# Tuning a minibinder against a DUF4145 domain-containing protein

The starting design is an 88-residue helical minibinder that lays its third and fourth helices along the C-terminal helical region of its target, a DUF4145 domain-containing protein from Micrococcaceae. All structures and binding outcomes here are predicted rather than measured.

Target sequence: MASRVCGYCGVHAHFTPAGETSVVHDEETEGAIIYVQAAFSCAACKLLSLGSTDIFAGSSEWAYELVAGEEVKYWSAIGVESWLPDNGGPKIANLPATVQKASEEAFKSFKAGQHMAAILMARTTIEATAKAHGIDKGTLASKIKKMHDQHLILVSTKTAADAIRDFGNDMAHGDLDVAVAWSDARDCVQLMELILREVFELPHLASQLEARAAKRKAQSVPAEQ

Starting binder: SPDDEEIDKLIKELLEVYGKNERKSKKVLKRIKDFIKKKPKAGDKFADRLFKAMMKALEEAHDAGDEGKFEFLIKSFIRLLKELLKIF

Predicted structure:
């Protein structure tokens, strides 16, 4: 059983599986990733939302088996990681408040079909990311370069951020066709997510792991060798 | 150093199999758990070297032009760190 703010009625409600769980094996990883999804009924408004998760080989969620008729038990064990409709996008740990607000608007705009707004808010999210690291002057291009020069982002991340900037520049010219504009908005929001996970979430989780290792070290009795 | 060599070996094996092979991933995670439990003072070095190895793998995927692999690695590394937090 899962709880969230419903993307239709806005009530923070319980969601119960309302049908069979779909399991899809990822062909690119030869089934090492499985995508698990189901319809969930909102306890408040009864509308159906899609709940899903990716299960990776070796994760604790991989140990659970889907048993017909036990969908509530199964989903209670593995949890829902993503929802459609999406009430704020994926959860990304350790975002500063201004970055979180901008990225949530980008995700919400994309899900609402507001593709131009999604691209511009993704661009704003990159600006907020730079500002969160003390880089608040100059063009967006120079801010992205400075983040890379200060080793705050990898070359791959700089490339993704430059692509988001360029999508925003194209929007100012109004030259995008409808199909490309949708796919550009999708790609822009996905690139924004990857940047935020690399800049904020990965280092945060690594720092938490180091902190736990240091705590064990301080409390340990030396192993006999 | 023997601990340094074991740390590097565990990291290499972990990054080769995690997200690709369930049985091997579980075995490597168990070996990491046992290693950290037996040698708690090596844990911070393990965490530091692991993160550096993850960043290197991300750069290599980018240099290869493999956007699908880059996305897969970021997502899988986040999940892996969350799993390791349960062990540490």
């Amino acid at each position: 059983m899962a709880s969230r703010v419903c993307g239709y009625c806005g009530v923070h409600a319980h969601f119960t599986p309302a049908g069979e769980t779909s399991v899809v094996h990822d062909e690119e990883t030869e089934g090492a990733i499985i995508y698990v999804q189901a319809a969930f009924s909102c306890a408040a408004c009864k509308l159906l939302s899609l709940g899903s998760t990716d299960i990776f080989a070796g994760s604790s969620e991989w140990a659970y088996e889907l048993v017909a008729g036990e969908e509530v038990k199964y989903w209670s064990a593995i949890g829902v990681e993503s929802w459609l409709p999406d009430n704020g996008g994926p959860k990304i740990a350790n975002l500063p408040a201004t970055v979180q607000k901008a990225s949530e608007e980008a995700f919400k705009s994309f899900k609402a079909g507001q593709h131009m707004a999604a691209i511009l808010m993704a661009r704003t999210t990159i600006e907020a990311t730079a500002k969160a690291h003390g880089i608040d002057k100059g063009t967006l291009a120079s801010k992205i370069k400075k983040m890379h020069d200060q080793h705050l982002i990898l070359v791959s991340t700089k490339t993704a951020a430059d692509a988001i900037r360029d999508f925003g520049n194209d929007m100012a010219h109004g030259d995008l066709d409808v199909a490309v504009a949708w796919s550009d908005a999708r790609d822009c929001v996905q690139l924004m997510e990857l940047i935020l996970r690399e800049v904020f979430e990965l280092p945060h989780l690594a720092s938490q792991l180091e902190a736990r290792a240091a705590k064990r070290k301080a409390q340990s009795v030396p192993a006999e060798q | 150093s023997p601990d340094d060599e074991e740390i590097d070996k565990l990291i290499k094996e972990l990054l080769e199999v995690y997200g690709k092979n369930e049985r091997k991933s579980k075995k490597v995670l168990k070996r990491i758990k046992d290693f950290i439990k037996k040698k708690p003072k090596a844990g911070d070095k393990f965490a530091d070297r692991l993160f550096k190895a993850m960043m290197k793998a991300l750069e290599e995927a980018h240099d290869a032009g493999d956007e699908g692999k880059f996305e897969f690695l970021i997502k899988s590394f986040i999940r892996l760190l969350k799993e390791l937090l349960k062990i540490f």

The binder's Ile78, Leu81, Leu84, Leu85 and Phe88 follow a hydrophobic strip formed by target Leu202, Leu205, Leu209 and Ala213. Alongside it, binder Lys82 and Asp44 form salt bridges with target Glu201 and Lys217, respectively. Each trial is built on and compared with the best design so far, called the reference.

## The hydrophobic strip and its surroundings

Trial 1 is L81F, in helix 4, where the binder's leucine rests against target Leu205. In silico, this mutation should lower affinity, and it is dropped. The variant cannot be placed reliably on the target, so its contacts are unknown. A rigid aromatic ring may fit poorly in a space that suits leucine.

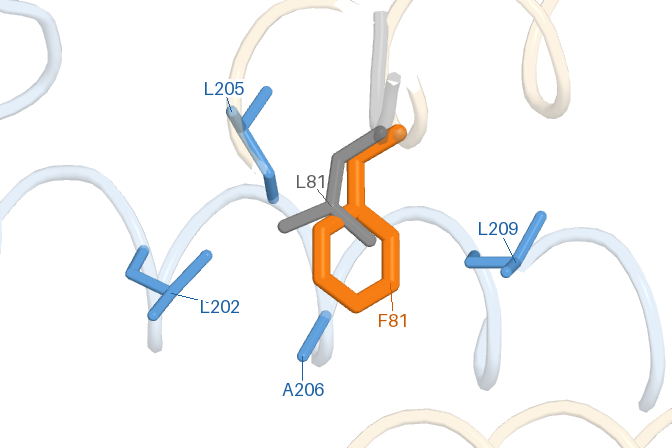
L81F beside target Leu202, Leu205 and Leu209, with the old side chain gray, the new one orange and target residues blue. Only one of the repeated predictions is pictured each time, with dashes for its possible hydrogen bonds; a bond that most other predictions lack is treated as absent in the text.

Trial 2 is E59S+F77K. Binder Glu59 only grazes target Leu154, and Phe77 has similarly faint contact with target Leu202. The pair is predicted to be affinity-lowering and is set aside. No dependable binding mode emerges. Putting a charge in place of a phenylalanine near the strip could disturb local packing, but neither mutation is tested alone.

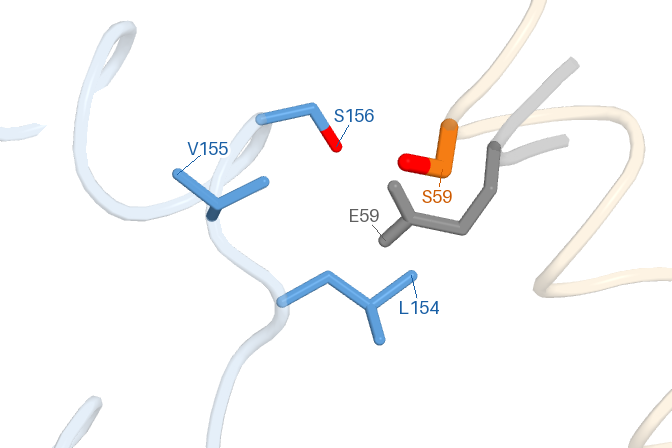
E59S near target Leu154, Val155 and Ser156.

Trial 3, K39L, changes a binder loop lysine that has no persistent contact with the target. The expected effect on affinity is detrimental, so Lys39 stays. The variant's placement is uncertain, and the contacts do not explain the loss.

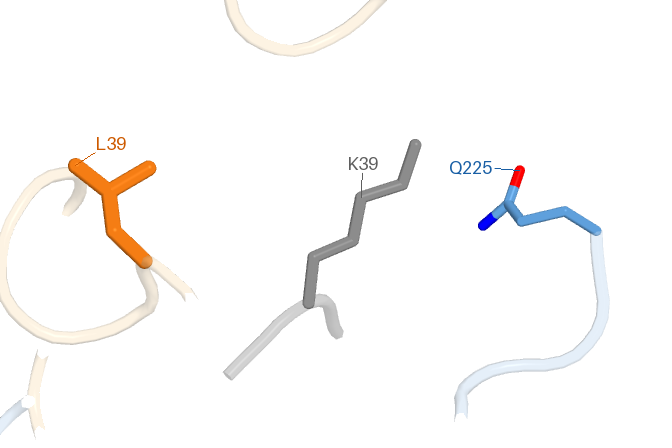
K39L overlaid on the reference pose, with target Gln225.

Trial 4 is A47K, in helix 3, where the binder's alanine sits against target Leu209 and Glu210. Compared with the reference, the variant ranks lower for predicted binding and is not kept. There is no trustworthy complex to inspect. Although lysine could in principle pair with Glu210, this spot probably has too little room for it.

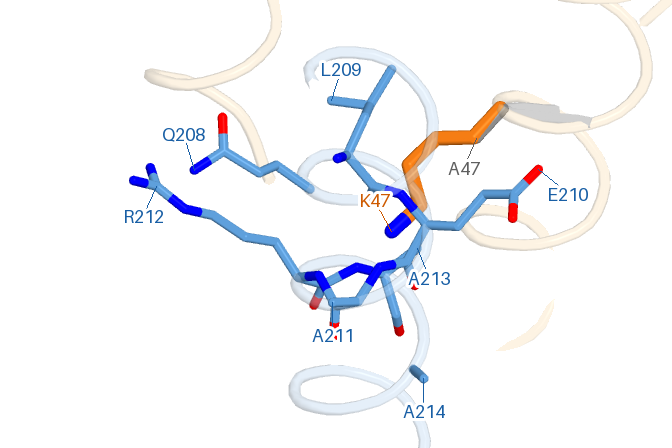
A47K overlaid on the reference pose, with the target stretch from Gln208 to Ala214.

Trial 5, I78Y, replaces a binder isoleucine nestled among target Arg197, Glu201, Leu202 and Leu205. By prediction, the variant probably binds worse, so Ile78 remains. The model does not settle on a clear arrangement. Isoleucine can lie against both the leucines and the aliphatic stems of the charged residues, and a longer tyrosine with its polar tip likely spoils that fit.

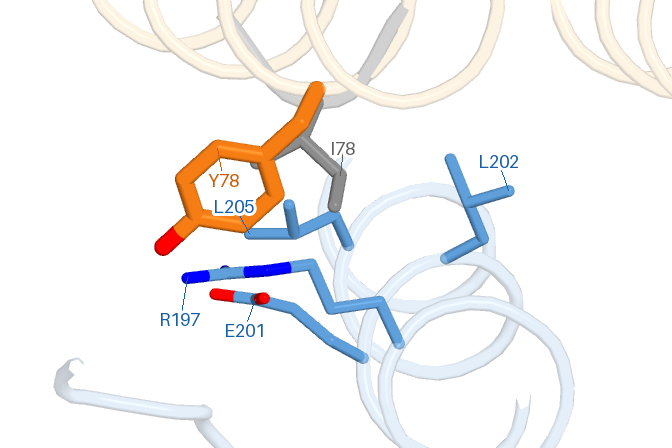
I78Y overlaid on the reference pose, among target Arg197, Glu201, Leu202 and Leu205.

Trial 6 is L58Y+F88V. Binder Leu58 brushes target Leu154 and Leu202, while the terminal Phe88 covers target Leu209 and Ala213 and hydrogen-bonds through its backbone to target Arg216. The variant is computed to bind less strongly than the reference and is discarded. Its contacts cannot be read with confidence. Valine may cover too little of the strip, or tyrosine may crowd its neighbours.

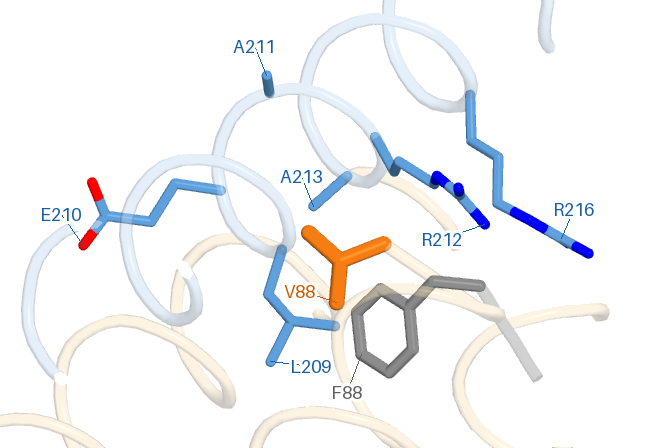
F88V overlaid on the reference pose, with target Leu209, Arg212, Ala213 and Arg216.

## The flanks and helix 4

Trial 7 is K41R+I87V. Binder Lys41 lies against target Lys217, and the backbone of Ile87 hydrogen-bonds to target Arg216. In silico, the pair should leave affinity about the same, and the reference is unchanged. Arg41 still meets Lys217, with the like charges close together. Val87 loses the hydrogen bond and only skims Arg216, and binder Ile78 loses contact with target Leu202. Both mutations conserve side-chain character, which may be why they are tolerated.

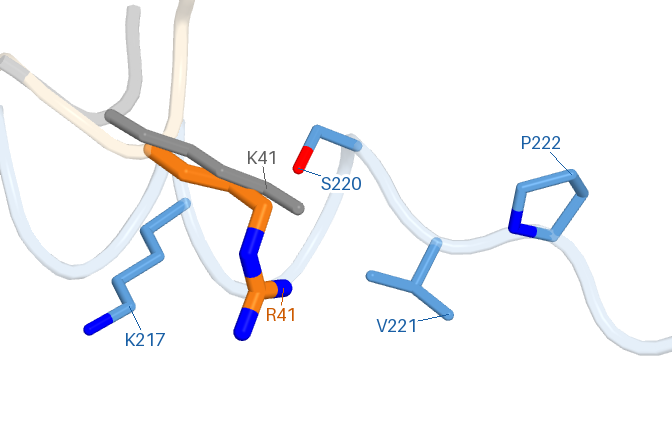
K41R near target Lys217, Ser220, Val221 and Pro222.

Trial 8, L29S, alters a leucine in binder helix 2 that makes marginal contact with target Gly58. The prediction classes it as affinity-lowering, and Leu29 is retained. No reliable docking results. So faint a contact explains little, but serine may weaken the helix or its packing within the binder.

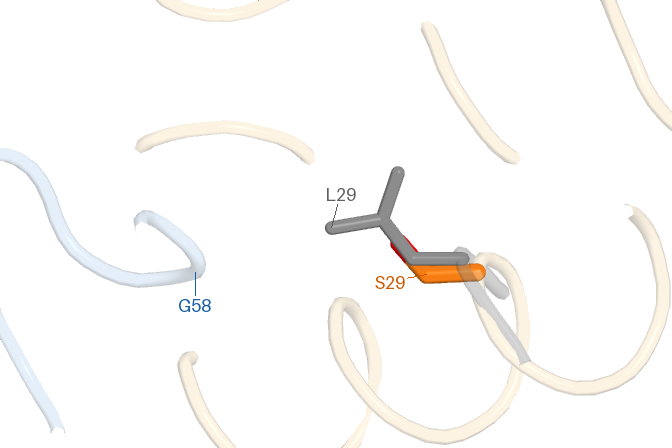
L29S with target Gly58.

Trial 9 is F70V, in helix 4, where the binder's phenylalanine leans on target Ser156. The expected effect on affinity is beneficial, and this variant becomes the reference. Val70 has no lasting target contact, so the gain seems to come from removing the ring. A bulky hydrophobe may be a poor neighbour for that small polar residue.

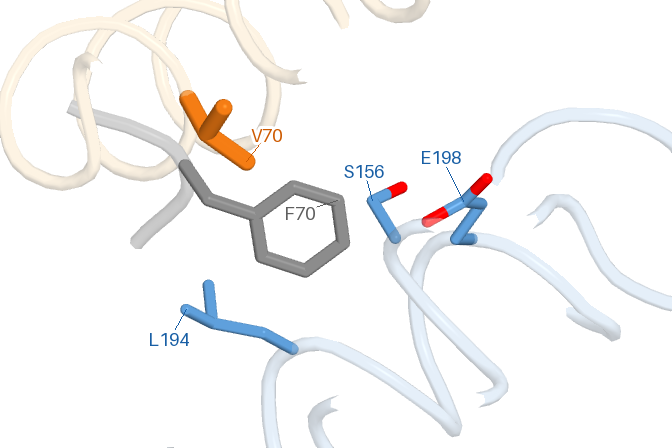
F70V with target Ser156, Leu194 and Glu198.

Trial 10 adds E71M+L81F to the F70V reference. Binder Glu71 touches target Ile33 and Leu194 and sits near the target's acidic Asp26 and Glu28, while Leu81 still meets target Leu205. Against the reference, the variant ranks far lower for predicted binding and is dropped. Its position on the target is unresolved. Any relief of charge repulsion appears to be outweighed. L81F is already unfavorable alone in trial 1, but the share due to E71M is unknown.

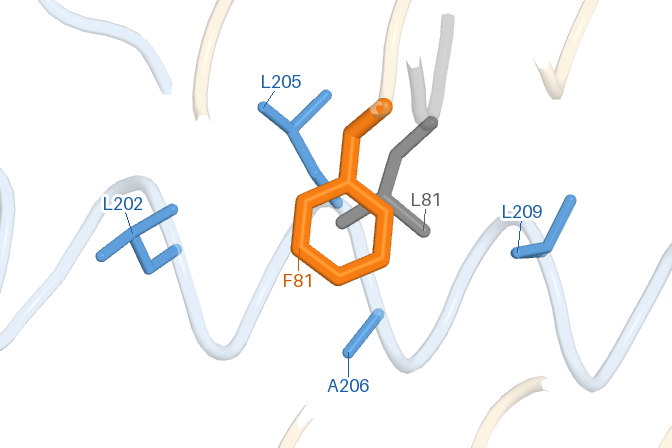
L81F with target Leu202, Leu205, Ala206 and Leu209.

## Around target Arg216 and back along the strip

Trial 11, K37D, reverses the charge of a lysine in binder helix 2 that just reaches target Arg216. According to the model, the variant probably binds better, so K37D joins F70V in the reference. Asp37 forms a salt bridge with Arg216, and turning a likely repulsion into an attraction is the simplest explanation. Binder Phe88 also comes to rest on Arg216, and binder Gly19 gains a backbone-to-backbone hydrogen bond with target Ala57.

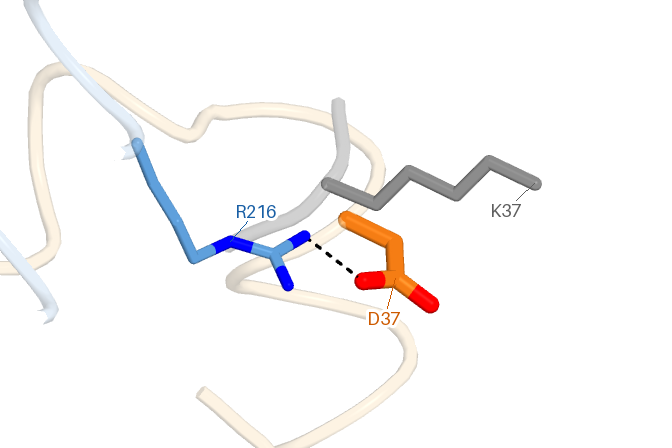
K37D with target Arg216.

Trial 12 is K41L+I87Q. As before, binder Lys41 contacts target Lys217, and the Ile87 backbone bonds to target Arg216. The variant is computed to bind far less strongly than the reference and is not kept. Leu41 maintains the Lys217 contact, Gln87 hardly reaches Arg216, and binder Ile36 and Pro40 both lose touch with that arginine. The hydrogen bond from position 87 also disappears in trial 7 without evident cost, so that loss alone is an unlikely cause. The sharper changes in polarity may loosen the wider packing around Arg216.

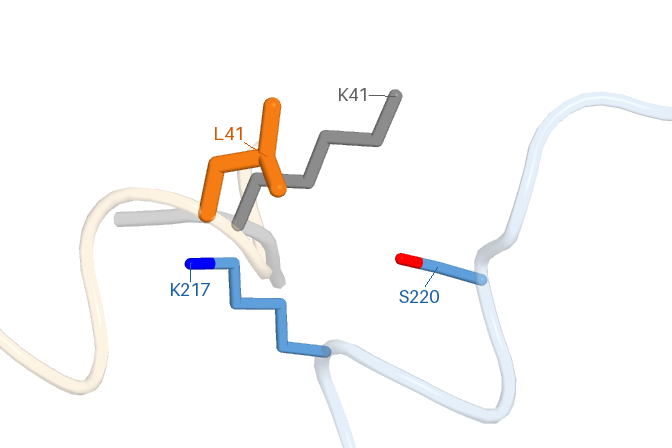
K41L with target Lys217 and Ser220.

Trial 13 is I78A+F88L. In this reference, binder Ile78 contacts target Arg197, Glu201 and Leu205. Phe88 lies against target Leu209, Arg212, Ala213 and Arg216, with a backbone hydrogen bond to the last. In silico, the pair should lower affinity greatly, and both mutations are discarded. The modelled complex is too uncertain to interpret, but shrinking both side chains plausibly leaves gaps at either end of the strip.

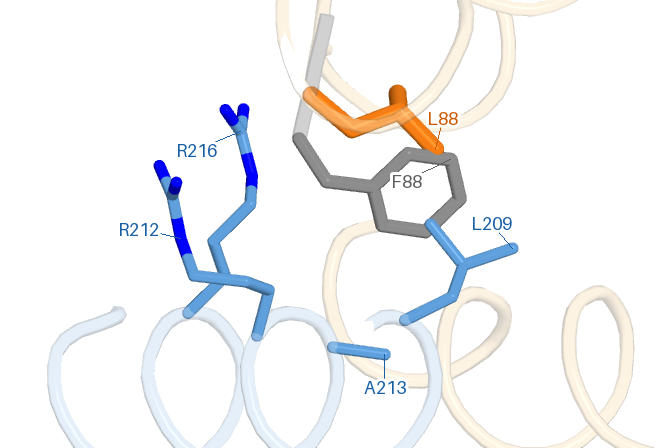
F88L overlaid on the reference pose, with target Leu209, Arg212, Ala213 and Arg216.

Trial 14 is G43A+F51L, both in binder helix 3. Gly43 scarcely contacts target Ala213, and Phe51 sits on target Leu202, Pro203 and Ala206. The pair is predicted to be affinity-enhancing and is carried into the reference. Ala43 now meets target Ala213 and Arg216, while Leu51 lies further along, against Ala206, Leu209 and Glu210. Alanine may fill a small gap and steady the helix, and leucine may let it seat better, though the credit cannot be divided.

Other contacts shift too. Binder Asp44 and Ile74 gain packing with target Lys217 and Glu198, respectively, and binder His62 hydrogen-bonds to the backbone of target Ser156. The binder's Gly19, Pro40 and Lys41 lose their respective contacts with target Ala57, Arg216 and Lys217.

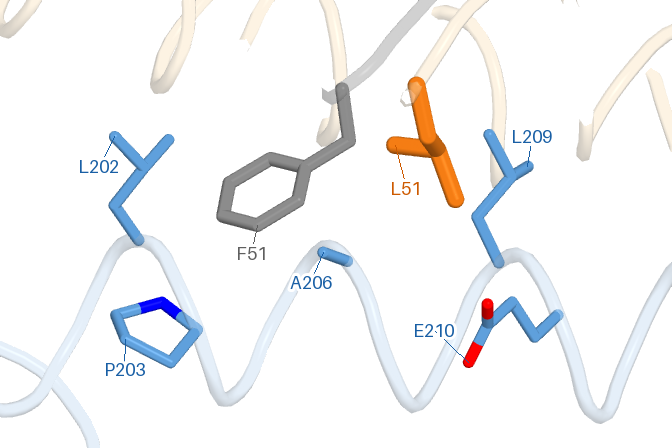
F51L with target Leu202, Pro203, Ala206, Leu209 and Glu210.

## The patch at target Arg197 and Glu198

Trial 15, I74K, replaces a binder isoleucine that lies against target Arg197 and Glu198. The expected effect on affinity is detrimental, and Ile74 stays. Lys74 does form a salt bridge with Glu198 and a hydrogen bond to target Thr157, and binder His62 gains contact with target Val155. However, the Arg197 contact goes, binder Ile36 and Ala43 leave target Arg216, and binder Leu51 leaves target Leu209. The new polar bonds probably fail to repay the lost packing and the cost of stripping water from lysine.

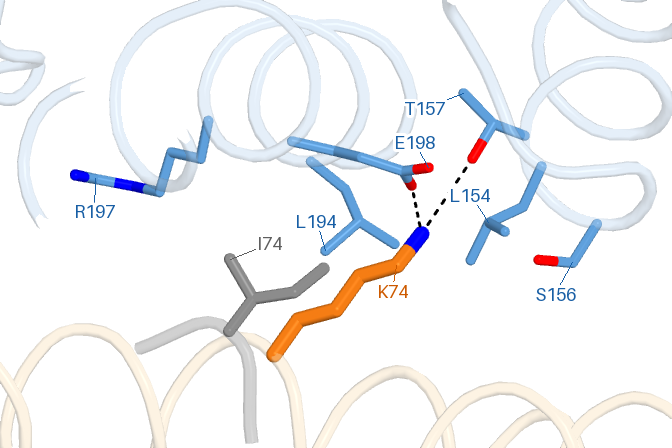
I74K with target Thr157, Leu194, Arg197 and Glu198.

## The whole interface

The best design overall is K37D+G43A+F51L+F70V, which is predicted to bind far better than the start.

Final binder: SPDDEEIDKLIKELLEVYGKNERKSKKVLKRIKDFIDKKPKAADKFADRLLKAMMKALEEAHDAGDEGKVEFLIKSFIRLLKELLKIF

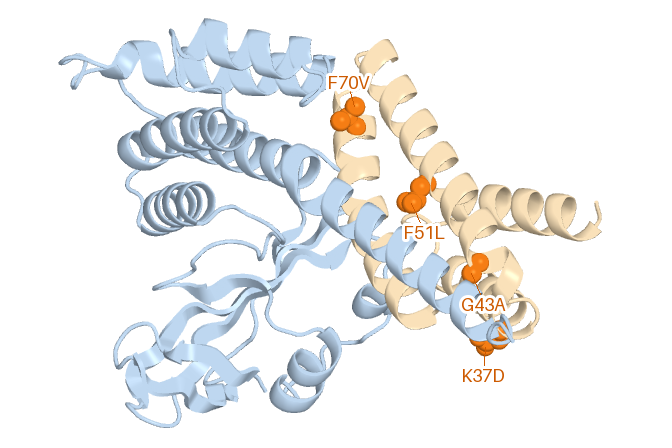
The final complex, with the target pale blue, the binder pale orange and the side chains changed by K37D+G43A+F51L+F70V as orange spheres.

The predictions favor closely fitted hydrophobic side chains along the target's strip from Leu202 to Ala213. On the binder, that means isoleucine at 78, leucine at 81 and a small residue at 47, supported by the untested Leu84 and Leu85. They also favor keeping Phe88 and combining Ala43 with Leu51, although that evidence comes only from paired mutations.

At the edges, they favor an acidic residue at binder position 37 facing target Arg216, valine over phenylalanine at 70, and isoleucine over lysine at 74. The salt bridges from binder Asp44 and Lys82 persist in the final model. They argue against crowding the strip with larger or charged residues, trimming both its end anchors, or trading packing for a salt bridge. Binder Leu29 and Lys39 also look worth keeping, even with little or no target contact.